# Substitutions in a minibinder directed at prefoldin subunit 6

The surface covered by the binder lay where two helices met a pair of strands and their adjoining loops in prefoldin subunit 6 (KE2 family) from Ceraceosorus. It combined exposed hydrophobic side chains with charges of both signs.

Target sequence: MSKAAAAAAAASASTASSSSHMQQLERSLQKSSVEFQNLQAELEKAVDTRQTLAGQLNENESVLKEFDALPNKGAGAKVYKAMGPVLLQQDPAEAKSNVQKRIDFIQGDIRRAEMLLKELSEKGEKKKEELVRLQSQLQAAATGGPGEGADVEADGAGGI

Starting minibinder, 64 residues: SAEARARLKRALIERKKRLIRELERAKSPEEKRRIRREIRKLLKIMYELFKGDYIGEIFIILPQ

Structure prediction before any mutation:
């Protein structure tokens, strides 16, 4: 075996290893990209949930303010519960308590939704950083660098 | 669309609030009866449009 044949065999092995590394990076990038898309979809869903709850809270708080003004409204004012087309007269104190309980429940759900949003946002940022890192590694592997001296036994291999 | 539906709901709620304020200010019995009829018509429309939504148990404060 000549020295030239041994050098050629070593170069071929190095090239094959680099190509396998690139293929591994490409698979990792594709997998992480899909995972990021899934996180973004879950984030959108969580945002929609919070927005719905915020609207419900606002509606119930407006009703509660009407109850707070009730004692100053003349003796003829009455509280009704709308059940479809039917109005059922209600005790004002009980109705106010029920609205307050609903507000408390909605506020709890909003806090849980905000915690989920925070978690998904943090996971999304970590996944985005991973994608950037993988893309940089893939780009570096694809260009290979013209660094013939750095990756070959340049320090002494000039002995051919 | 869901955004258009939400905008319609808010508009109907605001119209309900305006009619209730008009009823509080109305002085003649005939005007009060007309406004109560409008409120009931509005509530029926809201029920039919949003009966699968969060609107079915709304508390309402009405003057006599």
């Amino acid at each position: 075996m000549s020295k030239a044949a041994a050098a050629a065999a070593a170069a071929s092995a190095s090239t094959a290893s680099s190509s396998s590394h690139m293929q591994q990076l490409e698979r990792s990038l594709q997998k992480s990209s899909v995972e990021f898309q899934n996180l973004q979809a879950e984030l959108e869903k969580a945002v929609d949930t919070r927005q719905t709850l915020a609207g419900q809270l606002n509606e119930n708080e407006s009703v509660l303010k009407e109850f707070d003004a009730l004692p100053n409204k003349g003796a003829g004012a009455k509280v009704y519960k709308a059940m479809g087309p039917v109005l059922l007269q209600q005790d004002p104190a009980e109705a106010k308590s029920n609205v307050q309980k609903r507000i408390d429940f909605i506020q709890g759900d909003i806090r849980r939704a905000e915690m989920l949003l925070k978690e998904l946002s943090e996971k999304g940022e970590k996944k985005k950083e991973e994608l950037v890192r993988l893309q940089s590694q893939l780009q570096a592997a694809a260009t290979g660098g013209p660094g013939e001296g750095a990756d070959v036994e340049a320090d002494g291999a000039g002995g051919i | 669309s869901a955004e258009a539906r939400a905008r319609l709901k808010r508009a109907l709620i605001e119209r309900k609030k305006r009619l209730i304020r008009e009823l509080e200010r109305a002085k003649s019995p005939e005007e009060k009866r007309r406004i109560r009829r409008e409120i009931r018509k509005l509530l029926k429309i809201m029920y039919e449009l949003f009966k699968g939504d969060y609107i079915g148990e709304i508390f309402i404060i009405l003057p006599q």

The target's helices supplied V63, F67 and I106 alongside the charged E59, E66, R102 and D109, while its strands carried K78 to A82, V86 and L87. The binder comprised two helices, a loop and a short strand near its C terminus, and initially could not be placed reliably on the target. All structures and binding outcomes described here were computational predictions, not measurements. Each step was applied to the parent, meaning the best design up to that point.

## 1. I55F and L62P

The binder loop substitutions I55F and L62P gave a design inferior to the parent by the score. They placed an aromatic ring before the strand and a rigid proline after it. Neither design had a dependable pose, so contacts could not explain the difference.

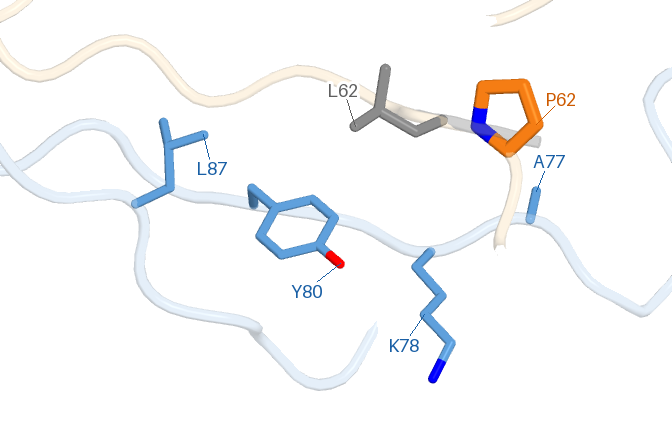
L62P is shown with the old side chain in gray, the new one in orange, and target residues A77, K78, Y80 and L87 in blue. Throughout, dashed lines are the polar contacts of just the one model drawn; some don't hold up in repeat predictions, and the text doesn't count them.

## 2. K9R and I61H

K9R in the first helix, paired with I61H in the strand, was also inferior. The first preserved a positive charge, while the second made a hydrophobic position more polar. The binder's placement remained uncertain.

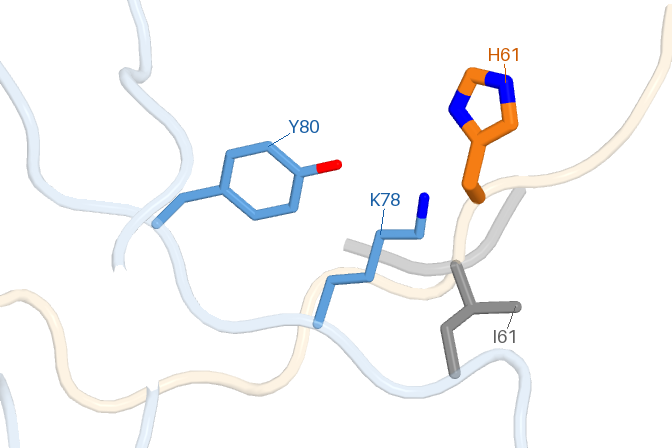
I61H is shown with target K78 and Y80, the old binder overlaid on the new pose.

## 3. E24Q and F59V

With E24Q and F59V, the score again judged the variant inferior. The first helix lost a charge and the strand lost an aromatic ring, but no reliable pose linked either change to the result.

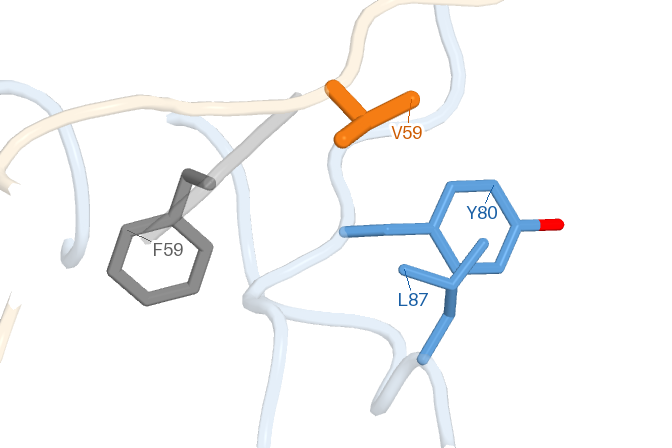
F59V appears with target Y80 and L87, the old binder superimposed on the new pose.

## 4. Y54Q and I58V

Y54Q in the loop and I58V in the strand left the score essentially unchanged. Exchanging a ring for an amide and trimming a methyl group did not settle the binder's position, and the parent was retained.

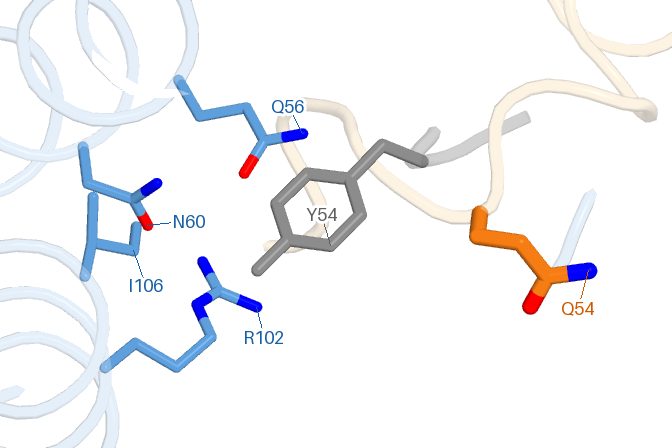
Y54Q is shown with target Q56, N60, R102 and I106.

## 5. E57R and I60V

The combination of E57R and I60V proved inferior by the score. It reversed a loop charge and shortened a strand side chain, again without a pose that could be interpreted.

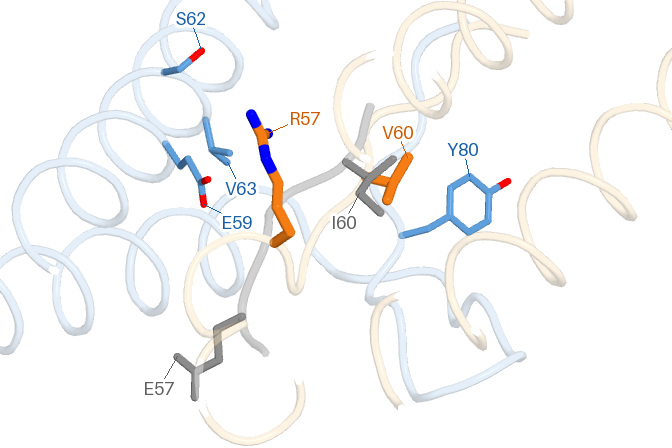
E57R and I60V appear with target E59, S62, V63 and Y80, the old binder overlaid on the new pose.

## 6. Y54R and I55F

Y54R with I55F was far superior by the score and became the parent. The binder now adopted a well-defined pose. Its R54 formed a salt bridge with target D109, while F55 lay against target F105 and I106 and made a backbone hydrogen bond to target R102. A charge pair beside an aromatic contact plausibly anchored the loop on this helix, although the two contributions were not separated.

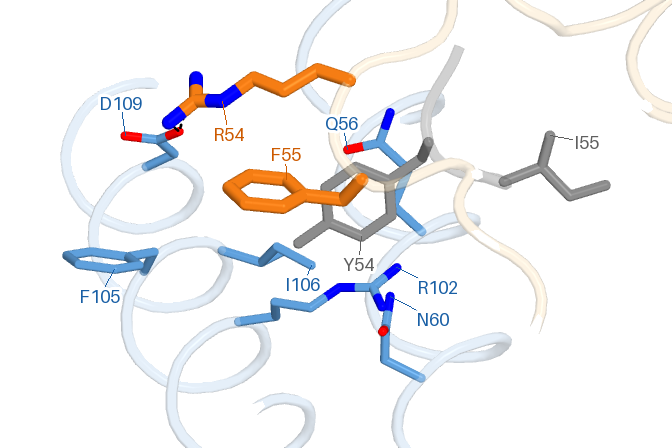
Y54R and I55F are shown with target R102, F105, I106 and D109, the old binder overlaid on the new pose.

## 7. E24I and L62P

Introducing E24I and L62P produced a far inferior design. In the parent, binder E24 formed a salt bridge with target K73, while binder L62 rested on target Y80 and shared a backbone hydrogen bond with target K78. The variant could no longer be placed reliably. Proline lacks an amide hydrogen and may have disrupted that backbone pairing, though the salt bridge was removed at the same time.

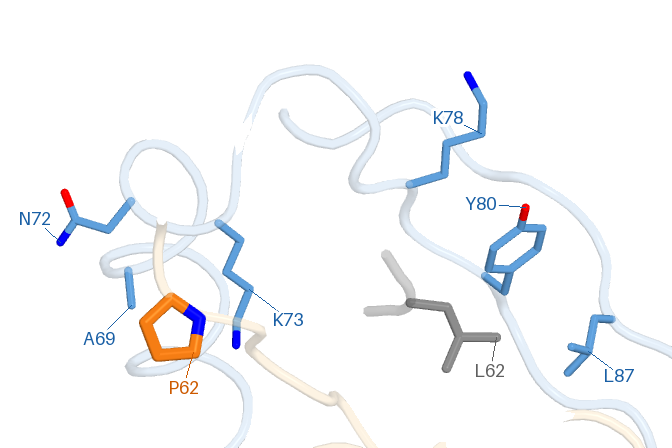
L62P appears with target K73, K78, Y80 and L87, the variant superimposed on the earlier design's pose.

## 8. K9H and E57R

By the score, K9H with E57R was far inferior to the parent. Binder K9 had formed a salt bridge with target E59, and binder E57 had only grazed target R102. Histidine, being mostly neutral, would be expected to weaken the first interaction, and arginine could repel R102. Either might explain why the pose became uncertain.

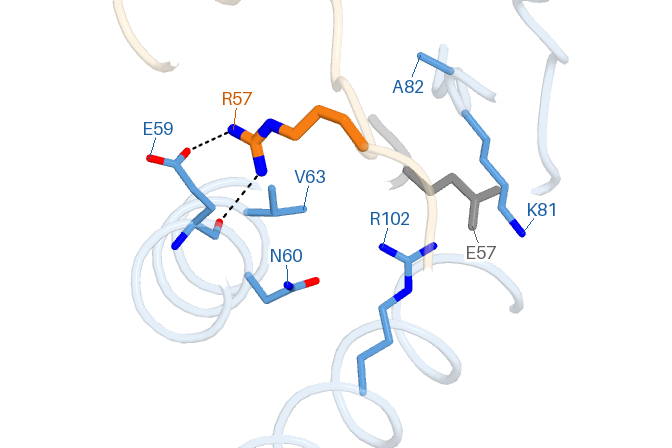
E57R is shown with target E59, N60, V63, K81, A82 and R102.

## 9. K16M and E24I

K16M and E24I, both in the first helix, were together superior and were carried forward. Binder K16 had lacked a consistent contact, whereas M16 lightly touched target L87. Position 24 exchanged its salt bridge to target K73 for packing against target K78.

Elsewhere, binder K17 gained a salt bridge with target E66, and binder I20 met target Y80 and L87. Binder I13 and Q64 lost their respective contacts with target E59 and G76. A more hydrophobic helix face appeared to suit the target's strands. The presence of E24I here also suggested that proline had been the main difficulty in step 7.

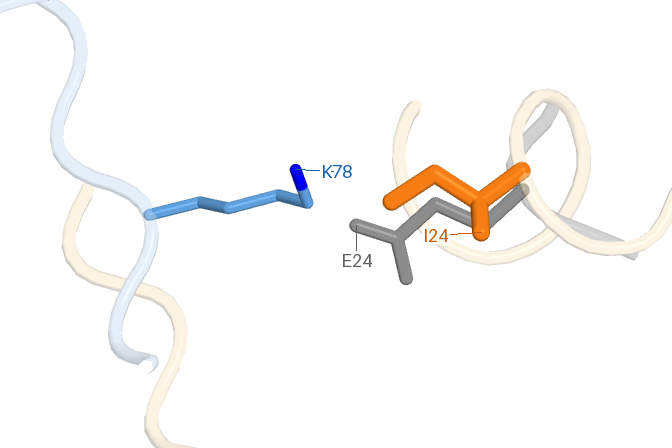
E24I appears with target K78, the old binder overlaid on the new pose.

## 10. R54N and F55G

The variant carrying R54N and F55G was comparable to the parent and was not adopted. Binder position 54 gave up its bonds to target D109 and Q56 and instead lay against target R102. Glycine retained none of F55's contacts with target N60, R102, F105 and I106. Binder E57 gained packing on target M83, while binder D53 approached the like-charged target E59. The contacts did not explain why these losses cost so little, but R54 and F55 were apparently dispensable in this parent.

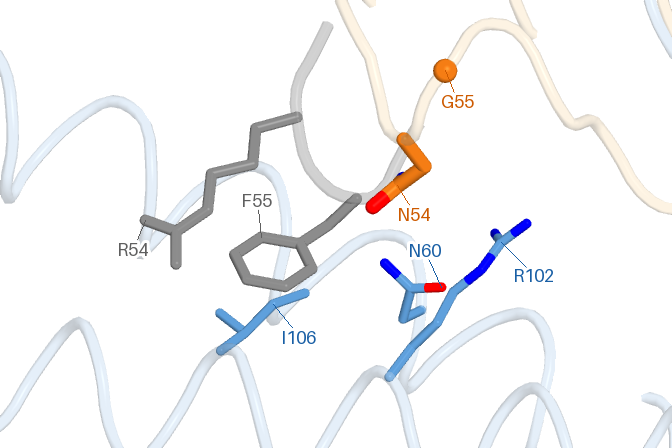
R54N and F55G are shown with target N60, R102 and I106, the old binder overlaid on the new pose.

## 11. A6L and E57D

A6L and E57D made no appreciable difference to the score, so the parent stood. In the first helix, leucine packed against target E59, which alanine had scarcely reached. Binder D57 preserved glutamate's salt bridges with target K81 and R102, suggesting that this basic pair accepted an acid of either length.

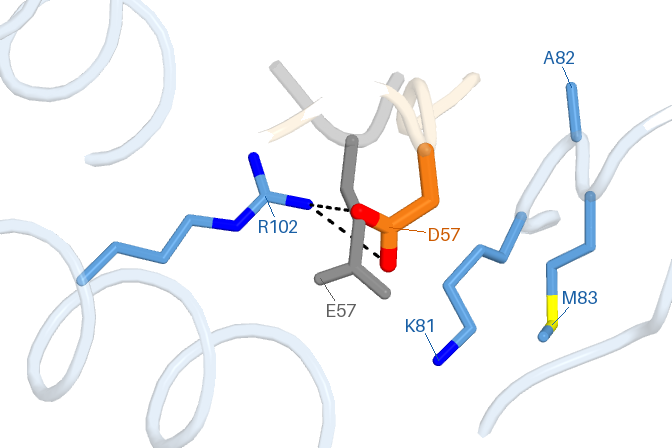
E57D appears with target K81, A82, M83 and R102.

## 12. L43W and F59I

L43W in the second helix, with F59I in the strand, was far inferior by the score. Binder L43 had rested on target P85, V86 and L87; tryptophan exchanged V86 for A82 and hydrogen-bonded to the P85 backbone. Binder F59 had packed against target K81, A95 and V99, whereas isoleucine made only glancing contacts.

Binder M16 and F55 gained packing, but binder I20 lost target L87 and binder I61 lost target V79. Looser strand packing, excess bulk at position 43, or both may have been responsible.

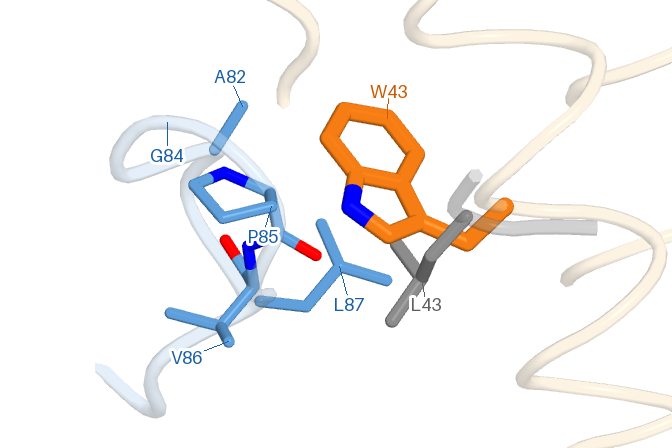
L43W is shown with target A82, G84, P85, V86 and L87.

## 13. E57D and I61Y

Pairing E57D with I61Y gave a far inferior variant, whose placement was unreliable. In the parent, binder E57 bridged target K81 and R102, and binder I61 fitted against target E66, F67, L70 and V79. Because E57D had been tolerated in step 11, tyrosine was the likelier cause, perhaps being too large and polar for this mostly hydrophobic pocket.

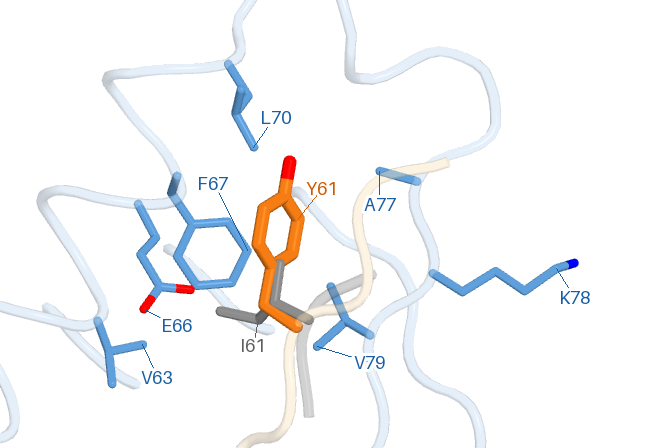
I61Y appears with target V63, E66, F67, L70 and V79.

## 14. I24V and E57R

The score placed I24V with E57R as inferior to the parent. The shorter valine no longer held contact with target K78. Binder R57 lost the salt bridges to target K81 and R102 and turned to target E59, V63 and E66, while binder F55 gained packing on target L53 and Q56. These gains, including a salt bridge to E66, seemingly did not offset the losses.

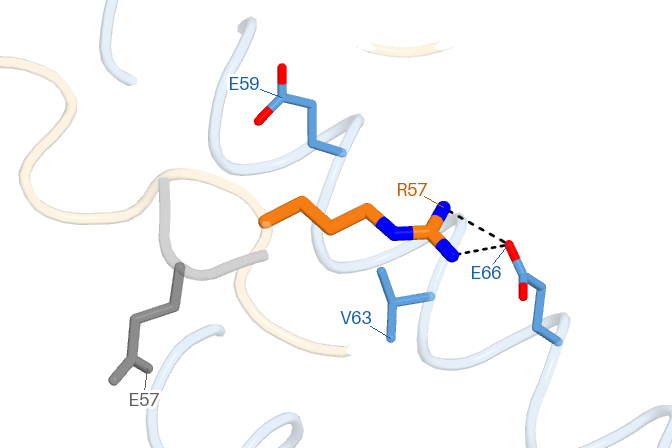
E57R is shown with target E59, V63 and E66, the old binder overlaid on the new pose.

## 15. G56E and I61V

G56E and I61V scored about level with the parent and were not kept. Binder position 56 stayed peripheral, brushing target A82 instead of R102, and binder E57 gained contact with target M83. Binder V61 lost target V79 but retained E66, F67 and L70, so the pocket appeared to tolerate a smaller aliphatic residue.

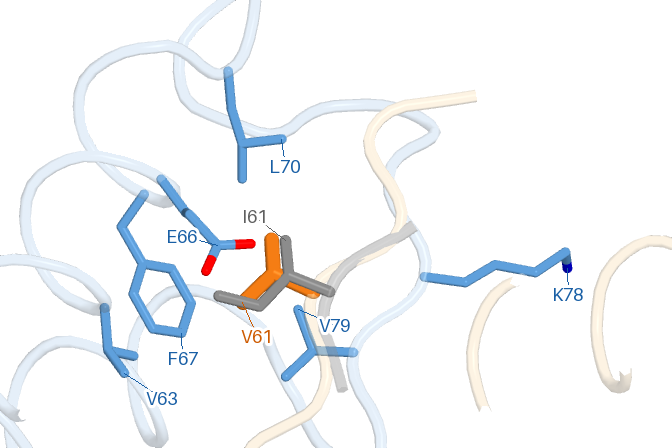
I61V appears with target E66, F67, L70 and V79.

## 16. L43N and L62P

L43N with L62P was superior by the score and was adopted. Binder N43 kept leucine's contact with target L87 and hydrogen-bonded to the backbone of target G84 and P85, a role suited to a small amide. Binder P62 lost leucine's backbone bond to target K78 and lay against target L70.

The pose also shifted, with the strand apparently slipping by one residue. Binder I61 now paired with target K78, and binder I60 occupied the pocket beside target F67. Binder E57 traded its salt bridges for a backbone bond with target A82, binder G56 bonded to target R102, and binder M16 replaced I20 on target L87. This new register may explain why proline was accommodated here, unlike in steps 1 and 7, but neither substitution could be credited alone.

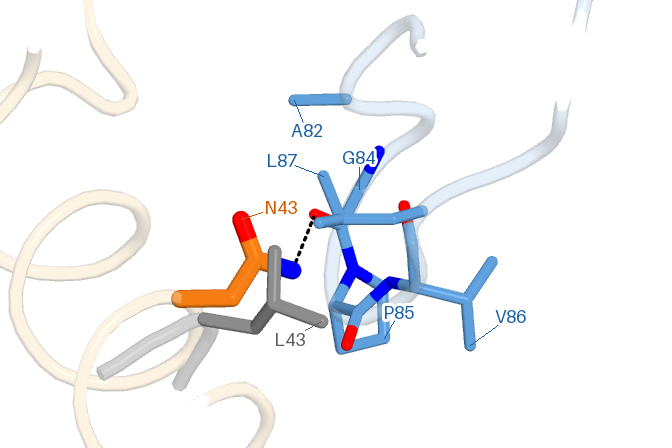
L43N is shown with target A82, G84, P85, V86 and L87.

## The resulting design and the target's preferences

The design from step 16 was the best overall, far superior to the start by the score and with a confidently predicted interface. It carried K16M, E24I, L43N, Y54R, I55F and L62P.

Final sequence: SAEARARLKRALIERMKRLIRELIRAKSPEEKRRIRREIRKLNKIMYELFKGDRFGEIFIIPPQ

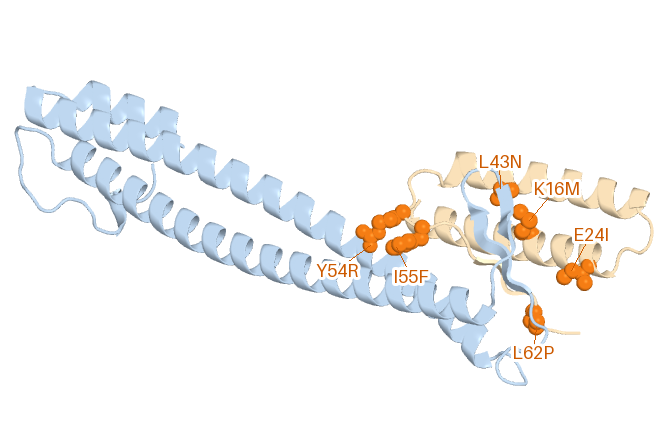
The whole final complex is shown with the target in pale blue, the binder in pale orange, and side chains differing from the start as orange spheres.

The predictions favored a hydrophobic binder strand, with F59 and I61 pairing through the backbone with target Y80 and K78, and the aliphatic I58 and I60 covering target V63, F67 and L70. On the binder's helices, they favored nonpolar residues at 16, 20, 24 and 39 against target L87, Y80 and K78, and leucine or, alongside P62, asparagine at 43. Basic binder residues at 9, 17 and 54 complemented target E59, E66 and D109. Binder R54 and the aromatic F55 together established a defined pose, although they later proved replaceable.

The changes to avoid, each inferred from paired substitutions, were arginine in place of an acid at binder position 57, a ring at 61, a smaller aliphatic residue at 59, and possibly tryptophan at 43. Proline at 62 appeared in a favored model only when its neighbor took over the backbone pairing with the target.